Designing a minibinder against an AraC family regulator

The target was an AraC family transcriptional regulator from Oscillospiraceae.

Target sequence: MAKFEVRLDCRQALRLHGLWARSNDKSVARDIPRLTARYHQITGTGADTALPFFILSRNFEEKTRYFELFIGSVTENAKLEPLLLPEGQYGRIAVAPKLGFLWGPAIGGAKRWFYTKWLPGSGFQAVNLEYEYHTEKSLGKSPEIELFFAIRR

Starting binder sequence: MYFFDFENDEEFERVEKAADRAAKYIKNNEVEELREHLSSLSDETREALLRFFALYGELKKLLEVLEKQ

In silico complex, binder last:
Amino acid sequence: MAKFEVRLDCRQALRLHGLWARSNDKSVARDIPRLTARYHQITGTGADTALPFFILSRNFEEKTRYFELFIGSVTENAKLEPLLLPEGQYGRIAVAPKLGFLWGPAIGGAKRWFYTKWLPGSGFQAVNLEYEYHTEKSLGKSPEIELFFAIRR
Amino acid sequence: MYFFDFENDEEFERVEKAADRAAKYIKNNEVEELREHLSSLSDETREALLRFFALYGELKKLLEVLEKQ
């Protein structure tokens, strides 16, 4: 099992603009690229010009396994929908892709580790909101993203 | 919440190791090795591995190597 360092961070609220979809564990692999492509079409951007880029999941329902998926950035656009990323405490983990290119297992593993290894016994509770934070580093030679997990005591 | 729900760490580690090996074969363009690797996995492990690769559109990379036959 991979090990990660969780950094605790108090964040101010941040306004994002993007696209929403209802998603689940079976469709998310199609929903993310579909929403991302639509975001780029609407904004006229590519991967390197839409930074910082957010891929956010909230309100996961265990019985149905559905959640709200949001993809967007800080740039306003009349055709995009707003999200107020809430102020509060977050756990942060840096994640690099496996072998420099494989993100899925790396991110999935980090999320599993956070919820099953770090969070139990930490004294915190999850607040059912998490996101990936993509920056220029994510596109570089030593690519890395950060995962943010909303938490509270 | 997480996208793949494994019952225990042993199950997760089995799939993770399988994905790591597949990624190595993909990176090195080792078509026959990749095909043999995928064929050797249980149906359950192979399905979980493919979901991992699909999560960020990385299934295309895997399929492109296999189509080089």
């Amino acid at each position: 099992m991979a090990k990660f360092e969780v950094r605790l961070d108090c964040r101010q609220a941040l306004r994002l603009h993007g696209l929403w979809a209802r998603s689940n564990d079976k469709s998310v692999a199609r929903d993310i690229p579909r929403l991302t492509a639509r975001y780029h079409q609407i904004t006229g951007t590519g991967a390197d010009t839409a930074l910082p880029f957010f891929i956010l999941s909230r309100n996961f329902e265990e019985k149905t396994r559905y959640f709200e998926l949001f993809i967007g950035s800080v740039t306003e656009n009349a055709k995009l929908e707003p999200l107020l990323l809430p102020e509060g405490q977050y756990g942060r983990i840096a994640v690099a892709p496996k072998l420099g290119f494989l993100w899925g297992p790396a991110i999935g593993g980090a999320k599993r580790w956070f919820y099953t290894k770090w969070l139990p016994g930490s004294g915190f509770q999850a607040v059912n909101l998490e996101y990936e934070y993509h920056t220029e580093k994510s596109l570089g030679k030593s690519p890395e993203i950060e995962l943010f997990f909303a938490i509270r005591r | 919440m997480y996208f793949f729900d494994f019952e225990n760490d042993e199950e997760f580690e089995r799939v993770e190791k399988a994905a790591d090996r597949a990624a190595k074969y993909i990176k090195n363009n080792e078509v026959e090795e990749l095909r043999e690797h995928l064929s050797s996995l249980s149906d359950e492990t192979r399905e979980a591995l493919l979901r991992f690769f699909a999560l960020y559109g990385e299934l295309k990379k895997l399929l492109e190597v296999l189509e080089k036959q």

All structures and binding outcomes described here were predicted by computation, and none was measured.

Trial 1. The starting binder, the first working design, received aspartate in place of Phe12 and tyrosine in place of Phe52. Phe12, in helix 1, had rested against target Gly109 and Arg112, and Phe52, in helix 3, against target Pro105. The predicted effect was negative, and both mutations were dropped. No reliable bound arrangement emerged. Exchanging a broad ring for a small charged group may have removed useful packing, although the tyrosine could share the blame.

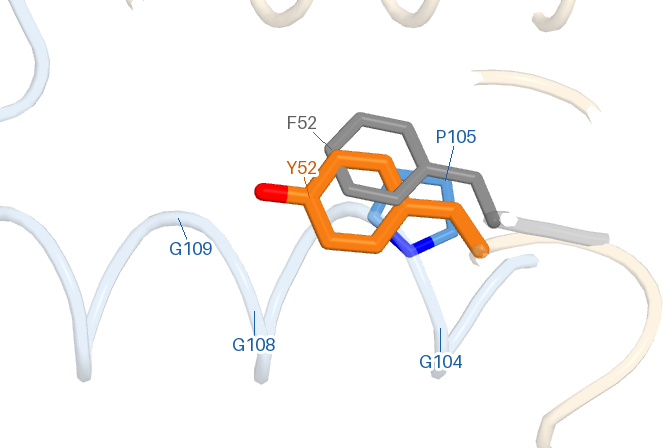
Tyrosine in place of binder Phe52 near target Gly104 and Pro105, with the old side chain gray, the new one orange and target residues blue. These views use one predicted model apiece and draw its polar contacts as dashes; the text counts only contacts that most of the models share.

Trial 2. Leucine went in place of binder Glu16, and aspartate in place of Glu58. Glu16, in helix 1, had formed a salt bridge with target Lys98, while Glu58, in helix 4, had touched target Leu102 and Trp103 and hydrogen-bonded to the backbone of Trp103 and Gly104. The pair scored below the working design and was discarded. Leu16 only grazed target Pro105, Asp58 kept the hydrogen bonds but lost the packing against Trp103, and binder Lys27 lost its bond to the target Leu99 backbone. Any of these losses could have contributed.

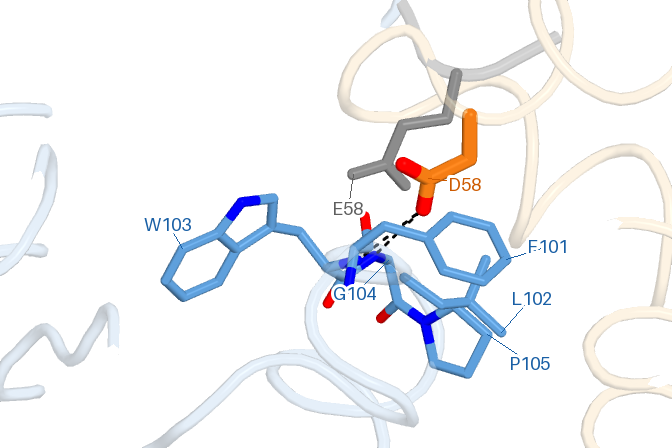
Aspartate in place of binder Glu58, beside target Leu102, Trp103 and Gly104.

Trial 3. The binder took glutamate in place of Met1 and glutamine in place of Glu13. Its Met1, in the N-terminal loop, had contacted target Ser57, Phe60 and Phe67 and made a backbone hydrogen bond to Tyr115. Glu13, in helix 1, had bonded to the backbone of the target's own Met1. This variant was predicted to bind worse and was set aside. It could not be placed with confidence, perhaps because a negative charge suited the aromatic surroundings of position 1 poorly.

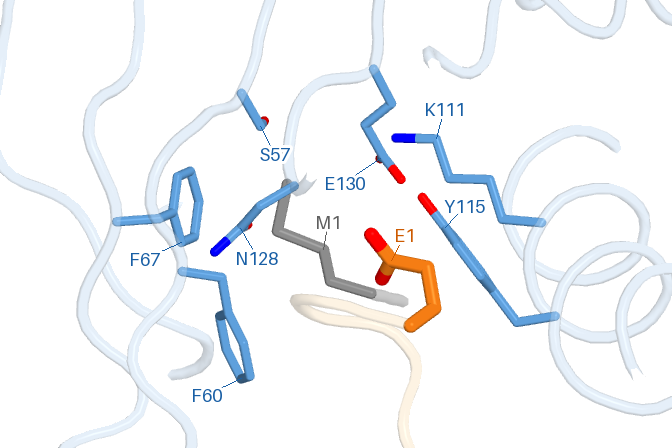
Glutamate in place of binder Met1, among target Phe60, Phe67 and Tyr115.

Trial 4. The same loop received asparagine in place of Tyr2 and methionine in place of Phe6. Tyr2 had lain against target Lys111, Arg112, Tyr115 and Thr116, and the Phe6 backbone had bonded to Arg112. The mutations were predicted to diminish binding and were not kept. Asn2 made a backbone hydrogen bond to target Arg65, Met6 hardly reached Arg112, and binder Phe3 left target Val28, suggesting that the loop had shifted.

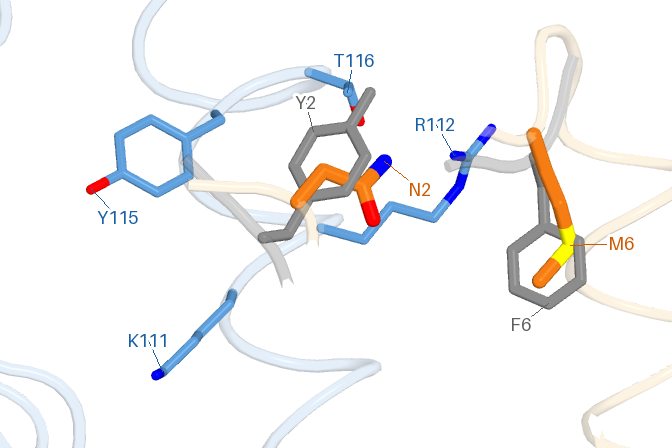
Asparagine and methionine in place of binder Tyr2 and Phe6, near target Arg112 and Tyr115.

Trial 5. Leucine was put in place of binder Phe3, which had touched target Val28, Phe67 and Lys111, and alanine in place of Leu55, which had met target Gly104 from helix 3. Predicted to bind better, this variant became the working design. Leu3 kept Val28 and Lys111, while Ala55 and binder Arg51 both met target Ala29. Binder Phe12 gained target Gly108, though the binder's first two residues lost some contacts. The smaller side chains may have let the binder settle differently.

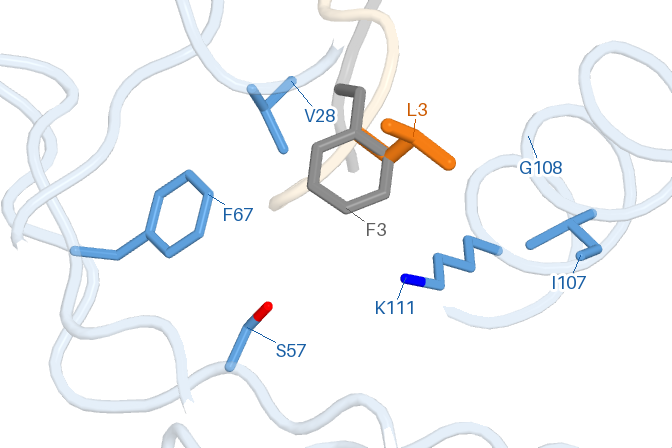
Leucine in place of binder Phe3, with target Val28, Phe67 and Lys111.

Trial 6. The binder mutations were glutamine in place of Glu7, a loop residue that had brushed target Arg112, and valine in place of Ala23, which had met target Phe101 from helix 1. The variant scored far below the working design and was dropped. Gln7 lay just within reach of target Arg65, Val23 contacted target Leu99 and Leu102 instead, and binder Met1 and Asp9 each lost a contact. The branched valine may have displaced the helix.

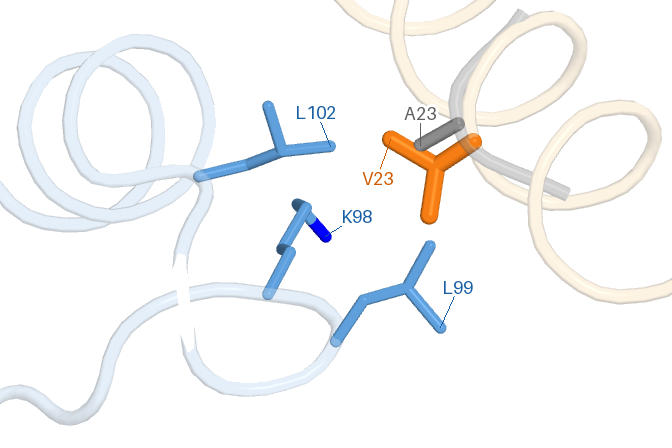
Valine in place of binder Ala23 near target Leu99 and Leu102, with the old binder laid onto the new pose.

Trial 7. Methionine went in place of binder Glu7, at the fringe of target Arg112, and isoleucine in place of Glu58, which had touched target Leu102 and Trp103 and bonded to the latter's backbone. The predicted effect was strongly negative, so the working design stood. No dependable complex was obtained. An isoleucine side chain cannot accept a hydrogen bond, which offers one plausible cause, but the effect of Met7 was not separated.

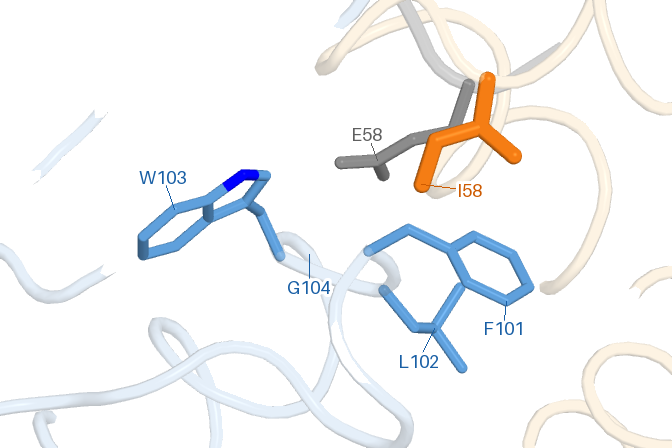
Isoleucine in place of binder Glu58, beside target Leu102 and Trp103.

Trial 8. A single mutation put tyrosine in place of Asp5 in the binder's N-terminal loop. The aspartate had formed a salt bridge with target Arg65 but also pressed against the negatively charged target Asp25. The mutation was predicted to boost binding and was carried forward. Tyr5 lay against both residues. A neutral ring probably relieved the repulsion while preserving contact, outweighing the lost salt bridge.

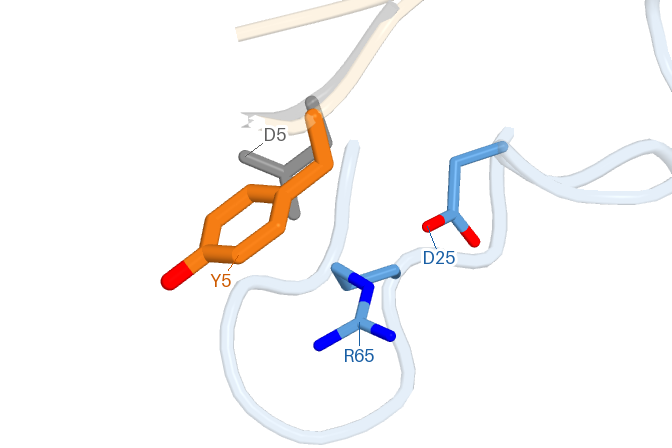
Tyrosine in place of binder Asp5, with target Asp25 and Arg65.

Trial 9. The binder received glutamine in place of Met1, then touching target Phe60 and Tyr115, and alanine in place of Val15, a helix 1 residue without consistent target contact. The pair scored far above the working design, and both mutations were kept. Gln1 touched the same two rings, and Ala15 still had no lasting partner on the target, so the contacts did not explain the gain.

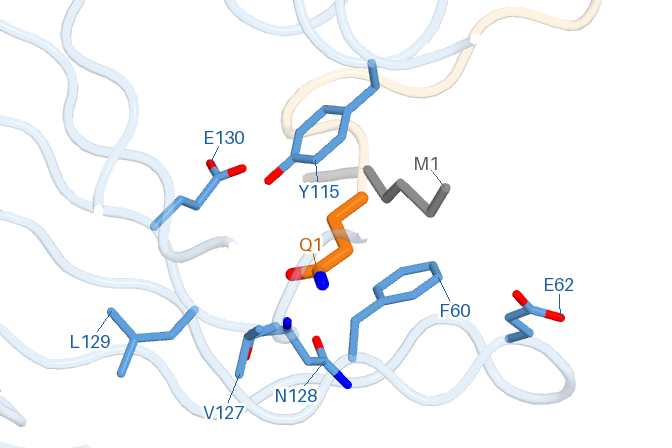
Glutamine in place of binder Met1, near target Phe60, Tyr115 and Asn128.

Trial 10. Serine was tried in place of binder Ala23, with proline in place of Ala55. These alanines had contacted target Phe101 and Ala29, respectively. The variant was predicted to bind far worse and was discarded. Its position on the target was uncertain. Proline lacks the backbone hydrogen used in helical bonding and may have distorted helix 3, while serine may have been too polar beside Phe101.

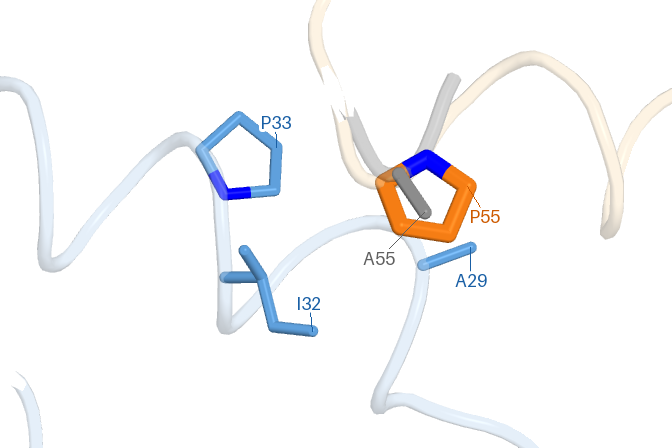
Proline in place of binder Ala55, near target Ala29, Ile32 and Pro33.

Trial 11. Glycine went in place of binder Ala19, a helix 1 residue in faint contact with target Leu102 and Pro105. The predicted effect was strongly negative, and alanine stayed. Gly19 still skimmed Leu102, so little direct contact had been lost. Because glycine makes a backbone more flexible, a less stable helix was a likelier explanation.

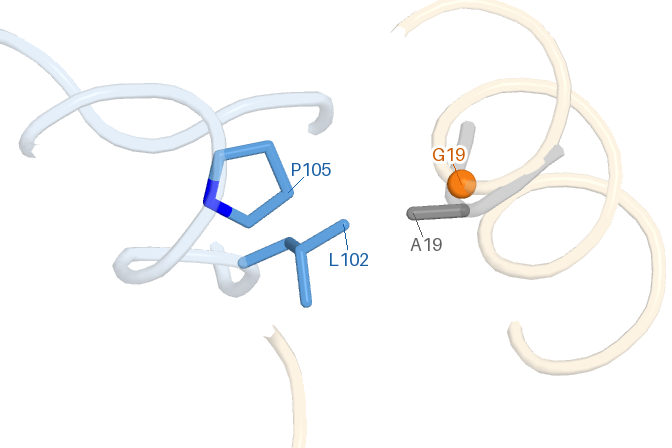
Glycine in place of binder Ala19, with target Leu102 and Pro105.

Trial 12. Alanine was put in place of both Asn8 and Glu16 of the binder. The backbone of Asn8, just before helix 1, had bonded to target Arg112, and Glu16 had paired with target Lys98. Scoring far below the working design, the variant was dropped. It gave no trustworthy bound structure. Loss of the salt bridge, or an altered turn into the helix, might have been responsible.

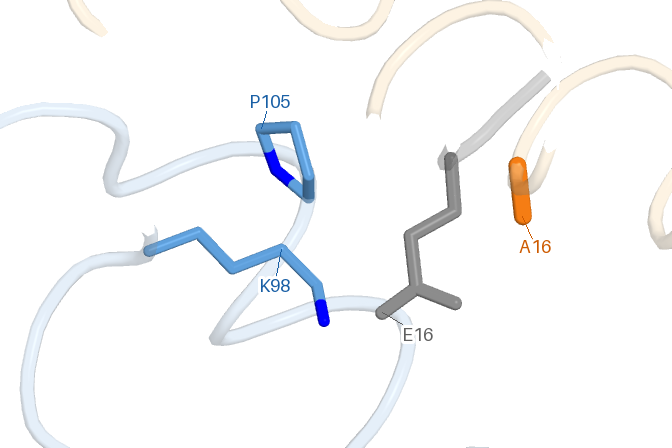
Alanine in place of binder Glu16, near target Lys98 and Pro105.

Trial 13. Binder helix 1 took tyrosine in place of Phe12, which had covered target Gly108, Gly109 and Arg112, and arginine in place of Glu16, the partner of target Lys98. These mutations were predicted to diminish binding greatly, and neither was kept. Tyr12 lost Gly108, which binder Leu3 picked up, and Arg16 brought a positive charge close to Lys98. Turning attraction into repulsion probably hurt, and the added hydroxyl may have too.

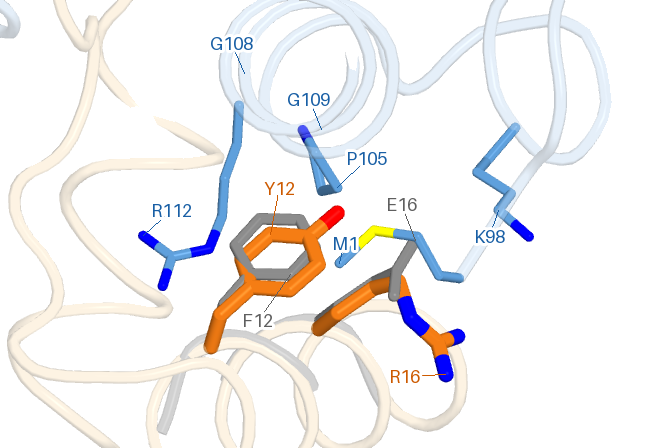
Tyrosine and arginine in place of binder Phe12 and Glu16, with target Lys98, Gly109 and Arg112.

Trial 14. The same helix received glutamine in place of Asp20, also salt-bridged to target Lys98, and tyrosine in place of Ile26, which had scarcely reached target Phe101. The variant was predicted to bind much worse and was set aside. Gln20 touched Lys98 without a charge pair, and binder Glu16 stopped packing there. Tyr26 and binder Lys27 met Phe101, while binder Lys61 lost it. The new contacts apparently did not make up for the looser hold around Lys98.

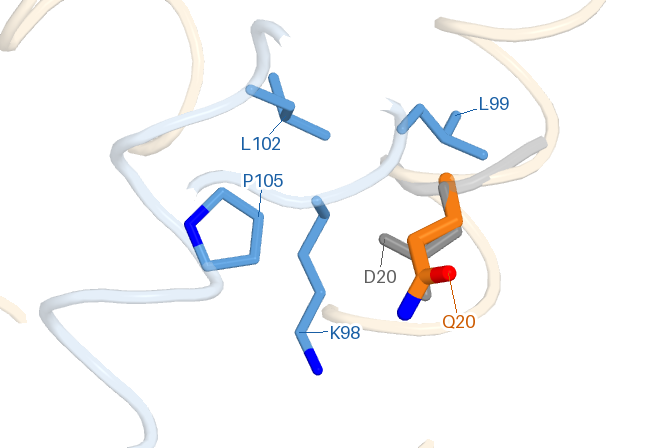
Glutamine in place of binder Asp20, beside target Lys98 and Leu99.

Trial 15. Valine went in place of binder Tyr2, by then only brushing target Tyr115, and alanine in place of Phe12, which had lain over target Gly108, Gly109 and Arg112. A large negative effect was predicted, and the working design remained. The complex could not be modelled reliably. Glycines leave a helix surface open to a broad side chain, and alanine was probably too small to cover it.

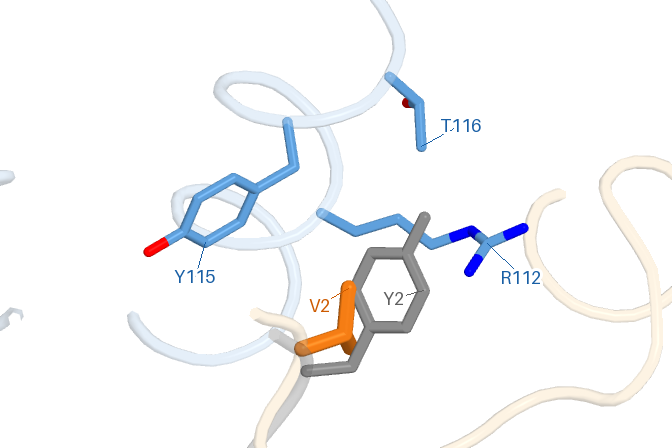
Valine in place of binder Tyr2, near target Arg112, Tyr115 and Thr116.

Trial 16. Binder helix 1 received tyrosine in place of Asp20, still paired with target Lys98, and phenylalanine in place of Lys24, which had grazed target Leu99. The variant scored above the working design and replaced it. Tyr20 spread across target Lys98, Leu99, Leu102 and Pro105, whereas Phe24 remained marginal. Binder Glu58 gained a hydrogen bond to the Leu102 backbone, and binder Glu16 lost its salt bridge. Broad aromatic packing seemingly outweighed both charge pairs with Lys98, although Tyr20 was never tested alone.

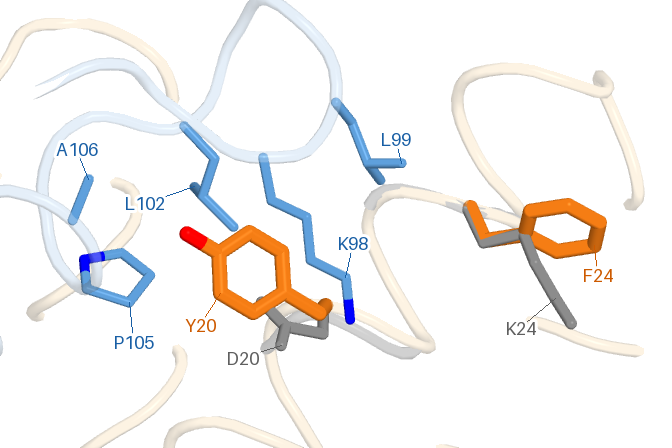
Tyrosine and phenylalanine in place of binder Asp20 and Lys24, with target Lys98, Leu99, Leu102 and Pro105.

Trial 17. Methionine was put in place of binder Leu3, then touching target Val28, Ile107 and Gly108, and leucine in place of Ala55, next to target Ala29. Predicted binding was about the same, and neither mutation was adopted. Met3 traded Val28 for target Lys111, while Leu55 reached both Val28 and Ala29. Binder Phe4 left target Gly104 and Gly108 for Asp25, and binder Tyr56 gained target Ile55. Gains and losses appeared to cancel.

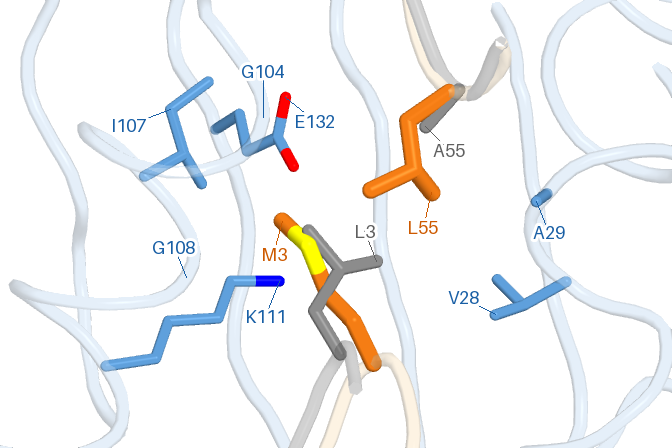
Methionine and leucine in place of binder Leu3 and Ala55, near target Val28, Ala29 and Ile107.

Trial 18. The binder loop took tyrosine in place of Phe6, whose backbone had bonded to target Arg112, and aspartate in place of Glu7, which had lightly touched that arginine. The pair was predicted to bind far worse and was discarded. Tyr6 kept the bond and Asp7 gained a salt bridge with target Arg65, while binder Phe4 lost target Gly108. The new pairing may have pulled the loop aside, but these contacts hardly explained so large a drop.

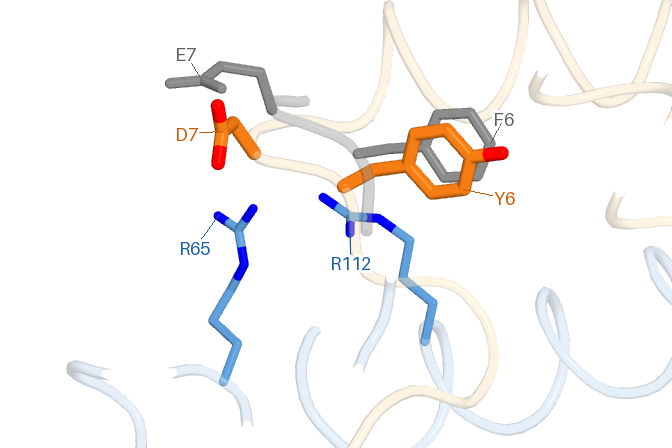
Tyrosine and aspartate in place of binder Phe6 and Glu7, with target Arg65 and Arg112.

Trial 19. Methionine returned in place of binder Gln1, and lysine went in place of Arg51 in helix 3. Gln1 had contacted target Phe60 and Tyr115 and by then hydrogen-bonded to Asn128, while Arg51 had rested on target Lys26 and Ala29. The predicted effect was roughly neutral, leaving the working design unchanged. Binder Met1 exchanged Asn128 for target Phe67 and Glu130, and Lys51 kept only Ala29. Either residue thus seemed acceptable at position 1, a caution against crediting glutamine alone for trial 9.

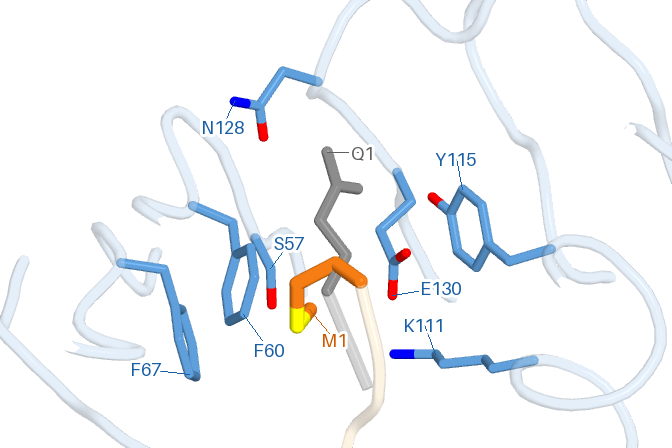
Methionine in place of binder Gln1, among target Phe60, Phe67, Tyr115 and Glu130.

The best design overall came from trial 16 and was predicted to bind far better than the start. Its retained mutations gave it Gln1, Leu3, Tyr5, Ala15, Tyr20, Phe24 and Ala55.

Final binder sequence: QYLFYFENDEEFERAEKAAYRAAFYIKNNEVEELREHLSSLSDETREALLRFFAAYGELKKLLEVLEKQ

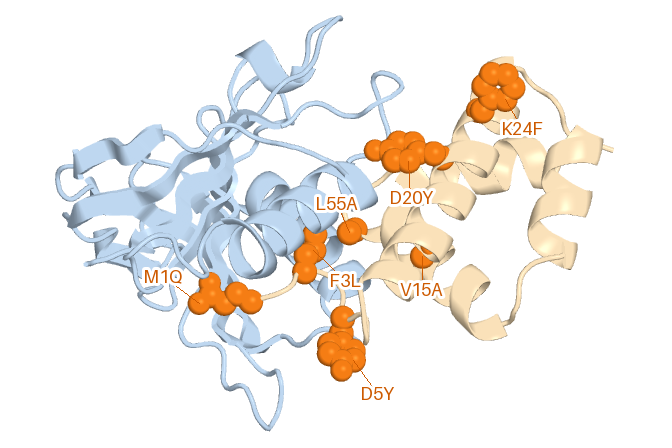
The whole final complex, with the target pale blue, the binder pale orange and side chains that differ from the start as orange spheres.

The predictions favored a binder that covered the target helix from Trp103 to Lys117 and the loop before it. On the binder, that meant phenylalanine at position 12 over target Gly108 and Gly109, tyrosine at 20 across target Lys98, Leu99, Leu102 and Pro105, and small, helix-forming alanines at 19 and 23. Glutamate at 58 supplied hydrogen bonds to the target backbone. Binder Phe52, Phe53 and Tyr56 added aromatic packing nearby, though their separate contributions were untested.

In the binder's N-terminal loop, the predictions favored uncharged glutamine or methionine at position 1, leucine or methionine at 3, and tyrosine at 5 against target Asp25 and Arg65. Target Arg112 was held by the backbone of binder residues 6 and 8 and a salt bridge from Asp9.

The predictions argued against glycine at binder position 19 and against like charges beside target Asp25 or Lys98. Proline at binder position 55 and replacements of Tyr2, Phe6, Glu7, Phe12, Glu16, Ala23 or Glu58 were also disfavored, although only in paired mutations. At binder positions 5 and 20, the favored designs gave up a salt bridge for an aromatic ring lying against the target.